# Fitting an antibody to a charged helical surface

A protein surface that mixes charged and nonpolar side chains poses a chemical problem. A binder gains by covering the nonpolar atoms, but it must compensate any charge that it takes out of water along the way. The target here, a helix-turn-helix domain-containing protein from Clostridia (possibly a single domain of it), presented such a surface to an antibody Fv.

Target sequence: MYDDKAKIRDELIMTLTAELPVMRARLGMSQEVMASAIGVSRQTYSAIETRTKKMSWTMFMALIAVLDMNEATSVMLDQIPDFIQTIRQLTEKK

Starting Fv: VH: EVQLQQSGTVLARPGTSVKMSCKASGYTFTLFFMHWVKQRPGQGLEWIGSINTYNGKTNYKQKFKGKAKLTAVTSASTAYMEVNSLTNEDSAVYYCTRGTPSSGFDYWGQGTLVTVSA VL: DIQMTQTTSSLSASLGDRVTIGCRASQDVRNFFNWYQQKPDGAVRLLIYYASNLESGVPSRFSGSGSGTHFSLTISNLEQEDIGTYFCHQGYSYVRTFGSGTKLEIK

A model of the two together, with the target as the first chain:
Amino acid sequence: MYDDKAKIRDELIMTLTAELPVMRARLGMSQEVMASAIGVSRQTYSAIETRTKKMSWTMFMALIAVLDMNEATSVMLDQIPDFIQTIRQLTEKK
Amino acid sequence: EVQLQQSGTVLARPGTSVKMSCKASGYTFTLFFMHWVKQRPGQGLEWIGSINTYNGKTNYKQKFKGKAKLTAVTSASTAYMEVNSLTNEDSAVYYCTRGTPSSGFDYWGQGTLVTVSA
Amino acid sequence: DIQMTQTTSSLSASLGDRVTIGCRASQDVRNFFNWYQQKPDGAVRLLIYYASNLESGVPSRFSGSGSGTHFSLTISNLEQEDIGTYFCHQGYSYVRTFGSGTKLEIK
């Protein structure tokens, strides 16, 4: 069965995973500090950045919260076309 | 099955306007941005702009600001483009295409041919 | 605007050949880069998205590589149906831009 929301979530996750090391570095955060901020082990976080484990949707949303709350990375998220507004569309009740 | 069905060929005179349509089916219309692309005869692809089908917000390439107007009617799953003040330079095939968060345009309409002649 | 350059405007190859088409971006576009095929009748389809991901339904003989400013599309074991024009495209900026295209002919 085709699921539009699953397709969108997978593409958002793929995109954030690729951008994550650069965005974390912009914040001056180690992998351990970022892992702590979103409530996972450093090992789990490292596996996400190396793509040995796929980021879950709940981890995606936690990372977006951290990145969007900081101006330097919020600007980076806004530069990715169709990205932030697509997240809002998935989570907004209309 | 995702489909983008575009309106038919237009023969237009200089100085007039044309409004063309792109009817989407097979997916949730409001979850994907719609993009529009111009192709003049024998030439490449040129991006015109995009519309957020959920809230109607648009972005345009600078040369098309004021020239093209993108709208969408969510209840009809249809996107529209109006091109005003037509000149010979507007003679082209116009495609609608579905945008994705990874930036790829994964489905394309068949194109609408617009021919502007005196 | 980010300029996308395809230096080869046309390419002639034989059935079964391995063909590589290059594209260069004037600025770093990271992985927000895609390849399209336009058939002679005008139909356009996505081949490769996000630099190297094969779109569903596209034959595995198509592959994409590169990141940043240099990208390539490779078609292995060229088939008659591969006739058409291949466009690169960046989606890093709000203003999307395409390369000028590479026309592929089978001799």

Antibody residues carry H: for the heavy chain or L: for the light chain, and target residues have no prefix. Numbering runs sequentially along each chain and follows no antibody convention. All structures were computed, and each effect came from comparing how a model rated the predicted interfaces, with nothing measured.

The site comprised a helix bearing D4, K7, I8, E11, L12, M14, T15, A18 and E19, and a second stretch around Q79 to E92. Each mutant was compared with the parent sequence, meaning the best design at that point.

## CDR-H1 and the edge of CDR-L3

The H:F32D mutant was predicted to bind far more weakly than the starting Fv. In CDR-H1, the phenylalanine had rested against D4, K7 and I8. With aspartate, the model found no reliable arrangement of the complex, so new contacts could not be assigned. Losing a broad nonpolar face while placing a negative charge near D4 was a plausible cause.

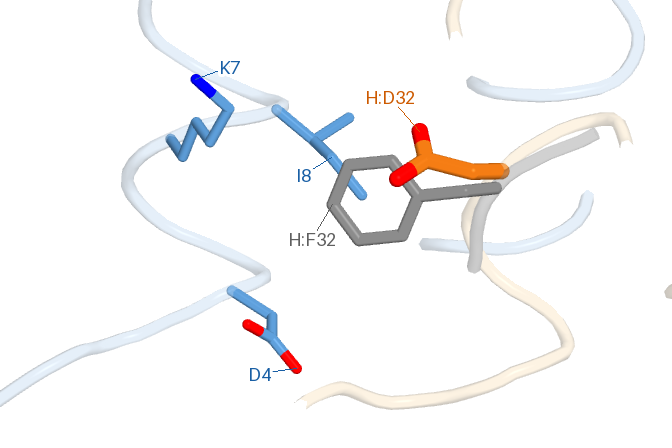
H:F32D laid onto the parent's pose, with the old side chain gray, the new one orange, and target residues D4, K7 and I8 blue. In every panel, a dashed line is a polar contact in that particular model; the discussion ignores those that don't recur across predictions.

Predicted binding was essentially unchanged by L:Y92K, which was not kept. Tyrosine and lysine alike only grazed Q79 and P81, suggesting that this CDR-L3 position lay too far out for the change in chemistry to matter.

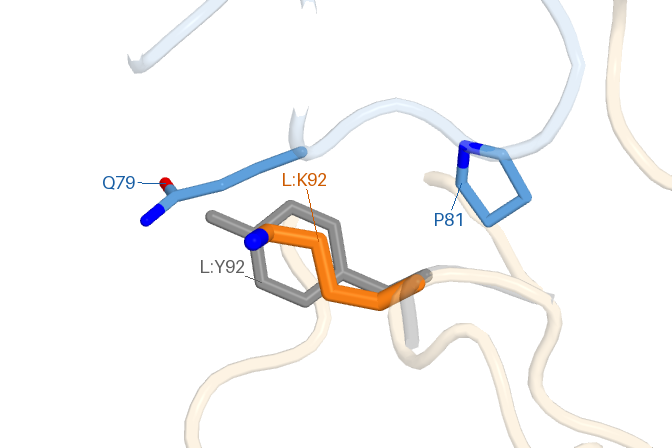
L:Y92K beside target residues Q79 and P81.

With H:T30D, the antibody was predicted to bind more tightly. The threonine had made a backbone hydrogen bond to Q89, whereas the aspartate formed a salt bridge with K94. Pairing opposite charges at the rim of the site apparently outweighed a lost contact between H:F33 and Q85. This mutant became the parent sequence.

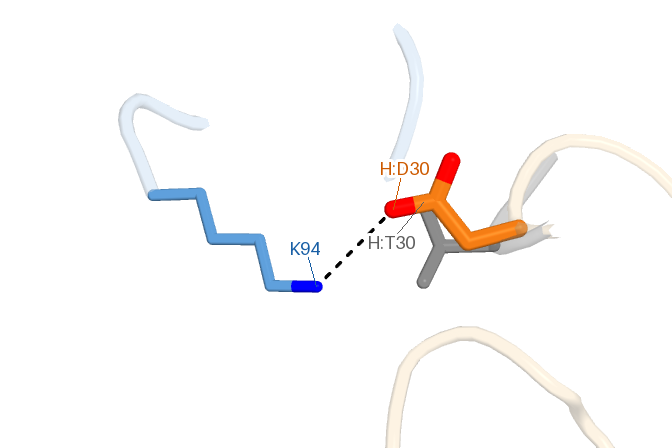
H:T30D with target residue K94.

## The target's first helix and the P81 loop

Together, H:F32I and H:S102A gave a mutant predicted to bind much worse. Isoleucine still met I8 but no longer reached D4 or K7. In CDR-H3, alanine lay against T15 and gave up the serine's hydrogen bonds to E11, while the acidic H:D106 came close to that glutamate. Either replacement could have been responsible, and neither was kept.

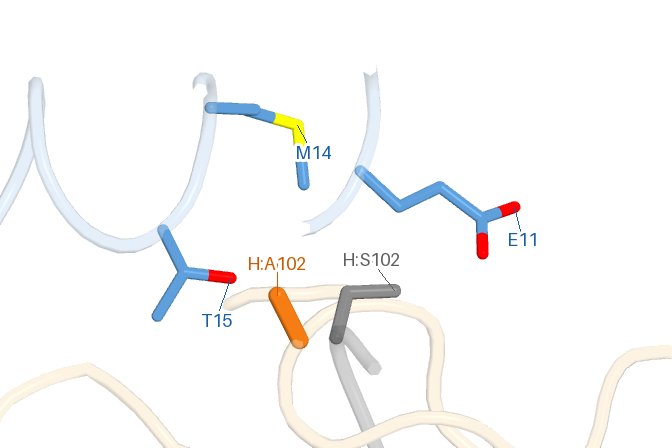
H:S102A among target residues E11, M14 and T15.

The mutant combining L:Y50F and L:S93E was predicted to bind better, and both replacements entered the parent sequence. In CDR-L2, phenylalanine covered M14, T15 and A18 as tyrosine had, but lacked the hydroxyl that had bonded to E19. Residue L:93 only brushed P81 before and after, and H:L31 moved from D4 to I8. A hydrogen bond can cost more in lost hydration than it returns, although this pair alone could not show which replacement helped.

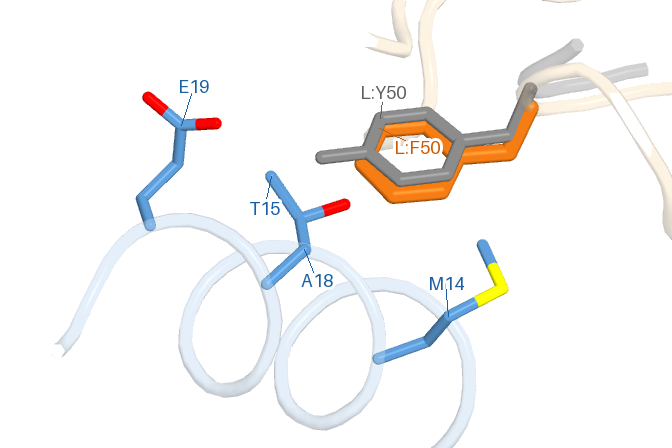
L:Y50F against target residues M14, T15, A18 and E19.

Making L:Y94G and L:R96S in CDR-L3 yielded an antibody predicted to bind more weakly. The tyrosine ring had leaned on P81, and the arginine had formed a salt bridge with D82. Glycine scarcely reached Q79, and serine made no consistent contact. New interactions between L:Y92 and Q79 apparently did not compensate, but the costs of losing the ring and the charge could not be separated.

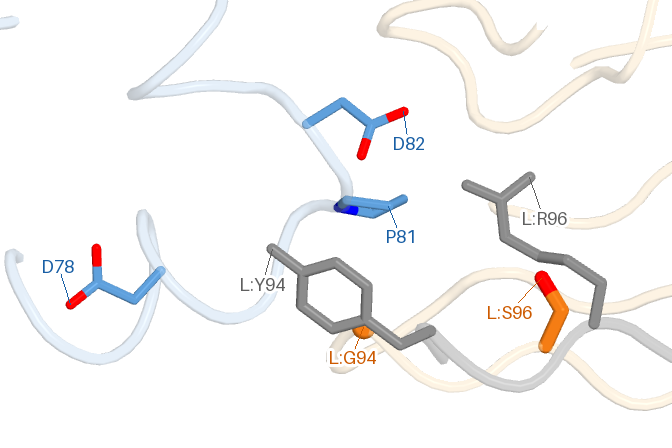
L:Y94G and L:R96S near target residues D78, P81 and D82.

The L:F50R mutant was predicted to bind far worse. Arginine kept contact with M14 and gained a salt bridge to E19, but gave up the ring's contacts with T15 and A18. The backbone hydrogen bond between H:S102 and E11 also disappeared. This largely nonpolar patch seemed to suit a flat hydrophobic ring better than a flexible charged chain, even with an opposite charge in reach.

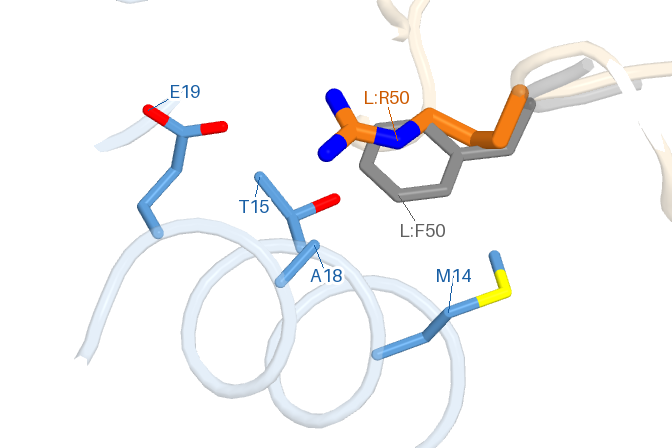
L:F50R with target residues M14, T15, A18 and E19.

When H:F33Y was paired with L:F50Y, the antibody was predicted to bind worse. H:F33 had lain against D82 and Q85, whereas the tyrosine stayed on D82, hydrogen-bonded to it and left Q85. L:Y50 retained the ring's contacts and recovered its bond to E19. Both added hydroxyls thus found acidic partners without a net benefit, perhaps because water already served those carboxylates well.

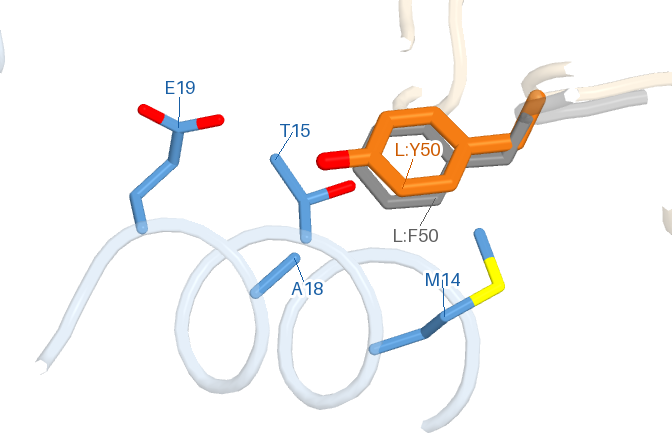
L:F50Y facing target residues M14, T15, A18 and E19.

The L:Y94H mutant was predicted to bind about as well as the parent sequence, which stayed as it was. Histidine preserved the contact with P81 and added a hydrogen bond to the backbone of D78. Either ring appeared adequate against the proline, and the extra bond brought no evident advantage.

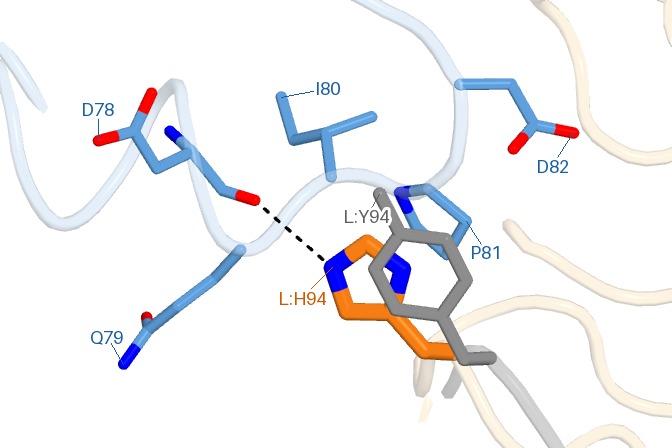
L:Y94H alongside target residues D78, Q79, I80, P81 and D82.

With L:F50Y alone, the antibody was predicted to bind much more weakly. Tyrosine again covered M14, T15 and A18 and bonded to E19, while H:S102 lost its close packing with E11. Because L:E93 remained in place, this mutant isolated the preference for phenylalanine at L:50. The contacts did not explain so large an effect, though the cost of partly burying a hydroxyl may have contributed.

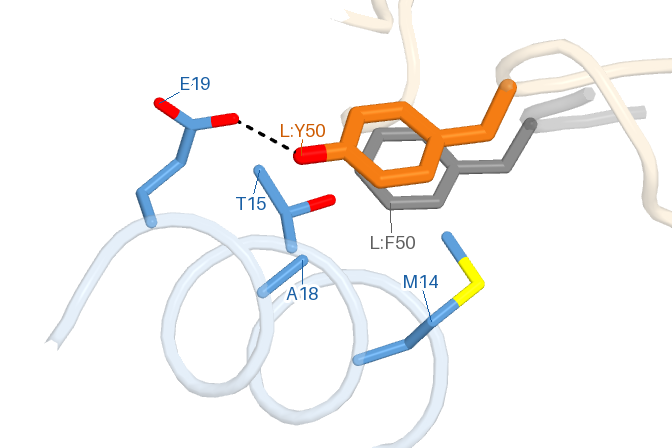
L:F50Y and target residues M14, T15, A18 and E19.

## The heavy-chain loops around E11 and D82

The replacement H:S102Y produced a mutant predicted to bind more tightly, and it was carried forward. Serine had touched E11 and hydrogen-bonded to it. Tyrosine gave up those bonds and spread across both E11 and M14. Elsewhere, L:R96 gained contact with P81 and H:T100 lost its packing against E11. Covering the methionine and the hydrocarbon part of the glutamate was probably worth more than the serine's polar bonds.

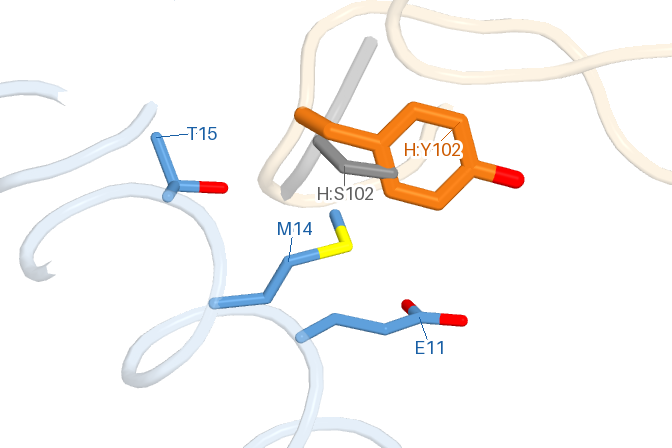
H:S102Y among target residues E11, M14 and T15.

In this new parent sequence, H:F32D was again predicted to make the antibody bind far worse. The ring had contacted D4 and I8, but aspartate held no consistent contact with the target. The disturbance extended to H:F33, which left Q85, and H:P101, which traded E11 and L12 for P81. H:F32 therefore seemed to help seat the surrounding loops as well as cover its own patch.

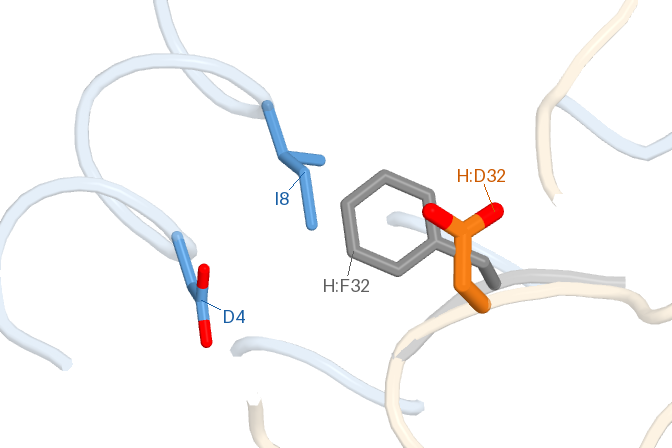
H:F32D near target residues D4 and I8.

The mutant carrying H:F33M and H:S103R was predicted to bind much more weakly. Methionine met D82 and Q85 as phenylalanine had. Serine had only skimmed P81, whereas arginine lay against E11, making a salt bridge and a backbone hydrogen bond, and also approached the positive K7. Meanwhile L:F32 lost contact with T15. Charge repulsion or loss of the rigid ring might have outweighed the gains, but neither was tested alone.

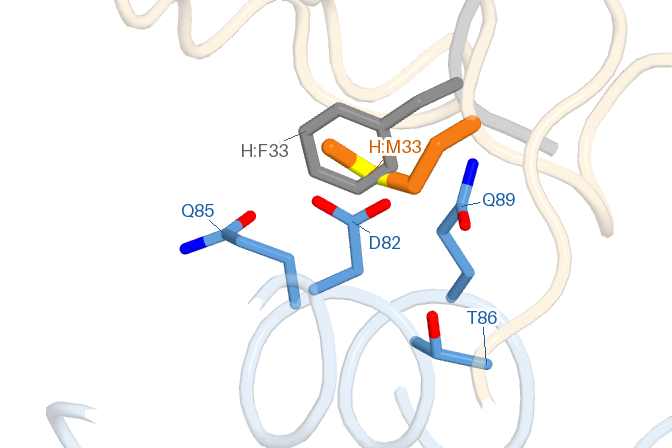
H:F33M with target residues D82, Q85, T86 and Q89.

## The light chain around T15

With L:F32H in CDR-L1, the antibody was predicted to bind far more weakly. Phenylalanine had spanned both parts of the site, touching T15 and E19 on one side and I80 on the other. Histidine kept only a marginal contact with T15. Although tolerated at L:94, this smaller, more polar ring apparently could not fill the space here.

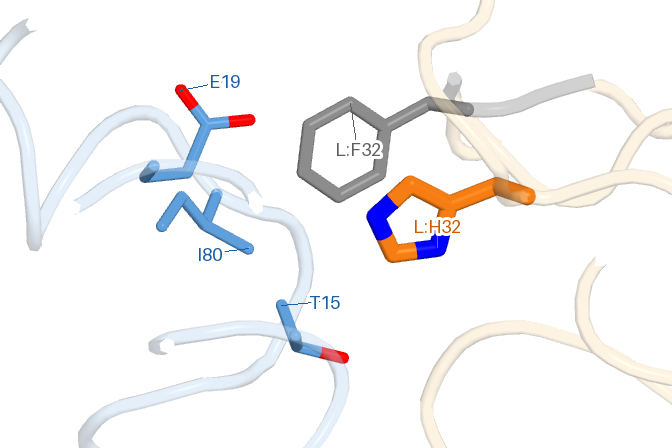
L:F32H beside target residues T15, E19 and I80.

Repeated with H:Y102 present, L:F50Y once more gave a mutant predicted to bind much worse. This time tyrosine kept A18, left M14 and T15, and hydrogen-bonded to R51, while L:F32 also lost T15. The hydroxyl's partner had changed but the outcome had not, supporting the inference that this position favored a wholly nonpolar ring.

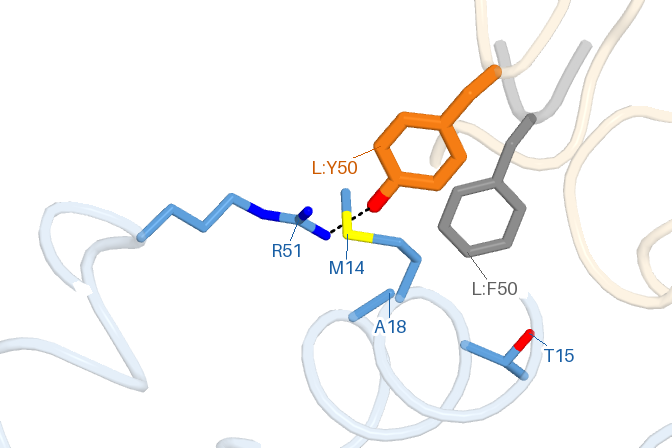
L:F50Y with target residues M14, T15, A18 and R51.

## The rim of the site and CDR-H3

The combination of H:Y54I and H:R98Q was predicted to bind far worse. In CDR-H2, tyrosine had rested on Q89 and E92 and hydrogen-bonded to E92, whereas isoleucine reached only Q89. Glutamine removed the arginine's positive charge from near K7 but made no lasting contact itself. The antibody also shifted on the target. Any relief of repulsion was evidently outweighed, though the loss could not be assigned to either replacement.

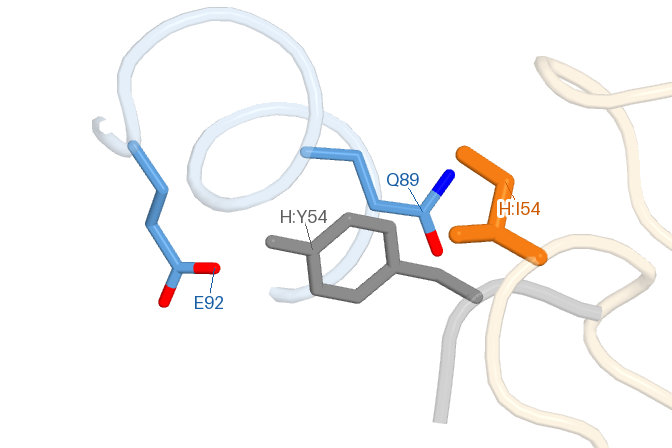
H:Y54I next to target residues Q89 and E92.

A mutant with H:S103Y and L:R30I was predicted to bind much more weakly. Where serine had hardly reached P81, tyrosine lay along K7, D10 and E11, with a backbone hydrogen bond to E11. Isoleucine touched A18 in place of the arginine's salt bridge to E19. The antibody settled differently, and H:F33, H:N52 and H:P101 lost their respective contacts with Q85, Q89 and L12. Added bulk, the missing charge pair, or both could have displaced it.

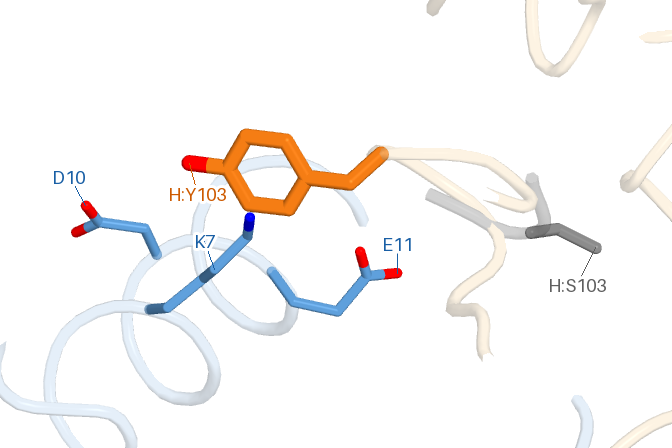
H:S103Y with target residues K7, D10 and E11, the parent antibody laid onto the new pose.

## The interface as a whole

The best design carried H:T30D, H:S102Y, L:Y50F and L:S93E. It was predicted to bind far more tightly than the starting Fv, and its interface was modelled with confidence.

Final Fv: VH: EVQLQQSGTVLARPGTSVKMSCKASGYTFDLFFMHWVKQRPGQGLEWIGSINTYNGKTNYKQKFKGKAKLTAVTSASTAYMEVNSLTNEDSAVYYCTRGTPYSGFDYWGQGTLVTVSA VL: DIQMTQTTSSLSASLGDRVTIGCRASQDVRNFFNWYQQKPDGAVRLLIYFASNLESGVPSRFSGSGSGTHFSLTISNLEQEDIGTYFCHQGYEYVRTFGSGTKLEIK

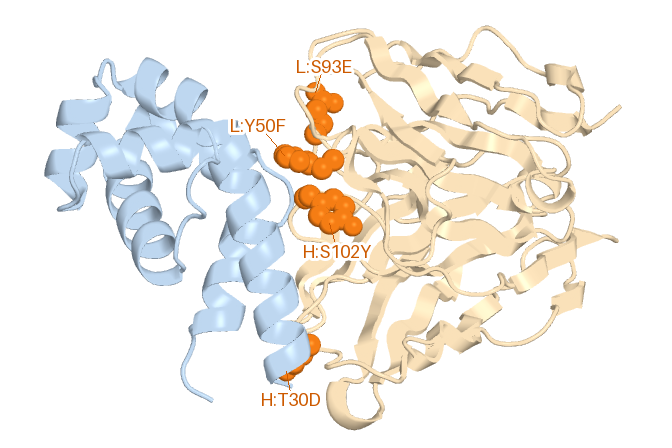
The final complex, with the target pale blue, the antibody pale orange, and side chains that differ from the start as orange spheres.

The predictions favored aromatic coverage of the target's first helix: phenylalanine at H:32 against D4 and I8, tyrosine at H:102 across E11 and M14, phenylalanine at L:50 over M14, T15 and A18, and phenylalanine at L:32 linking T15 and E19 to I80. Against P81, either tyrosine or histidine served at L:94.

Around these rings, the favored design paired H:D106 with K7, L:R30 with E19, and L:R96 with D82. Aspartate was preferred to threonine at H:30, although the final model showed a backbone hydrogen bond to Q89 in place of its salt bridge to K94. The case for keeping H:F33, H:Y54, L:R30, L:R96 and a small residue at H:103 was less direct, since they were replaced only in double mutants.

The predictions disfavored aspartate at H:32, histidine at L:32, and a hydroxyl or positive charge at L:50. On this surface, they favored keeping a well-seated hydrophobic ring over exchanging it for an extra hydrogen bond or salt bridge.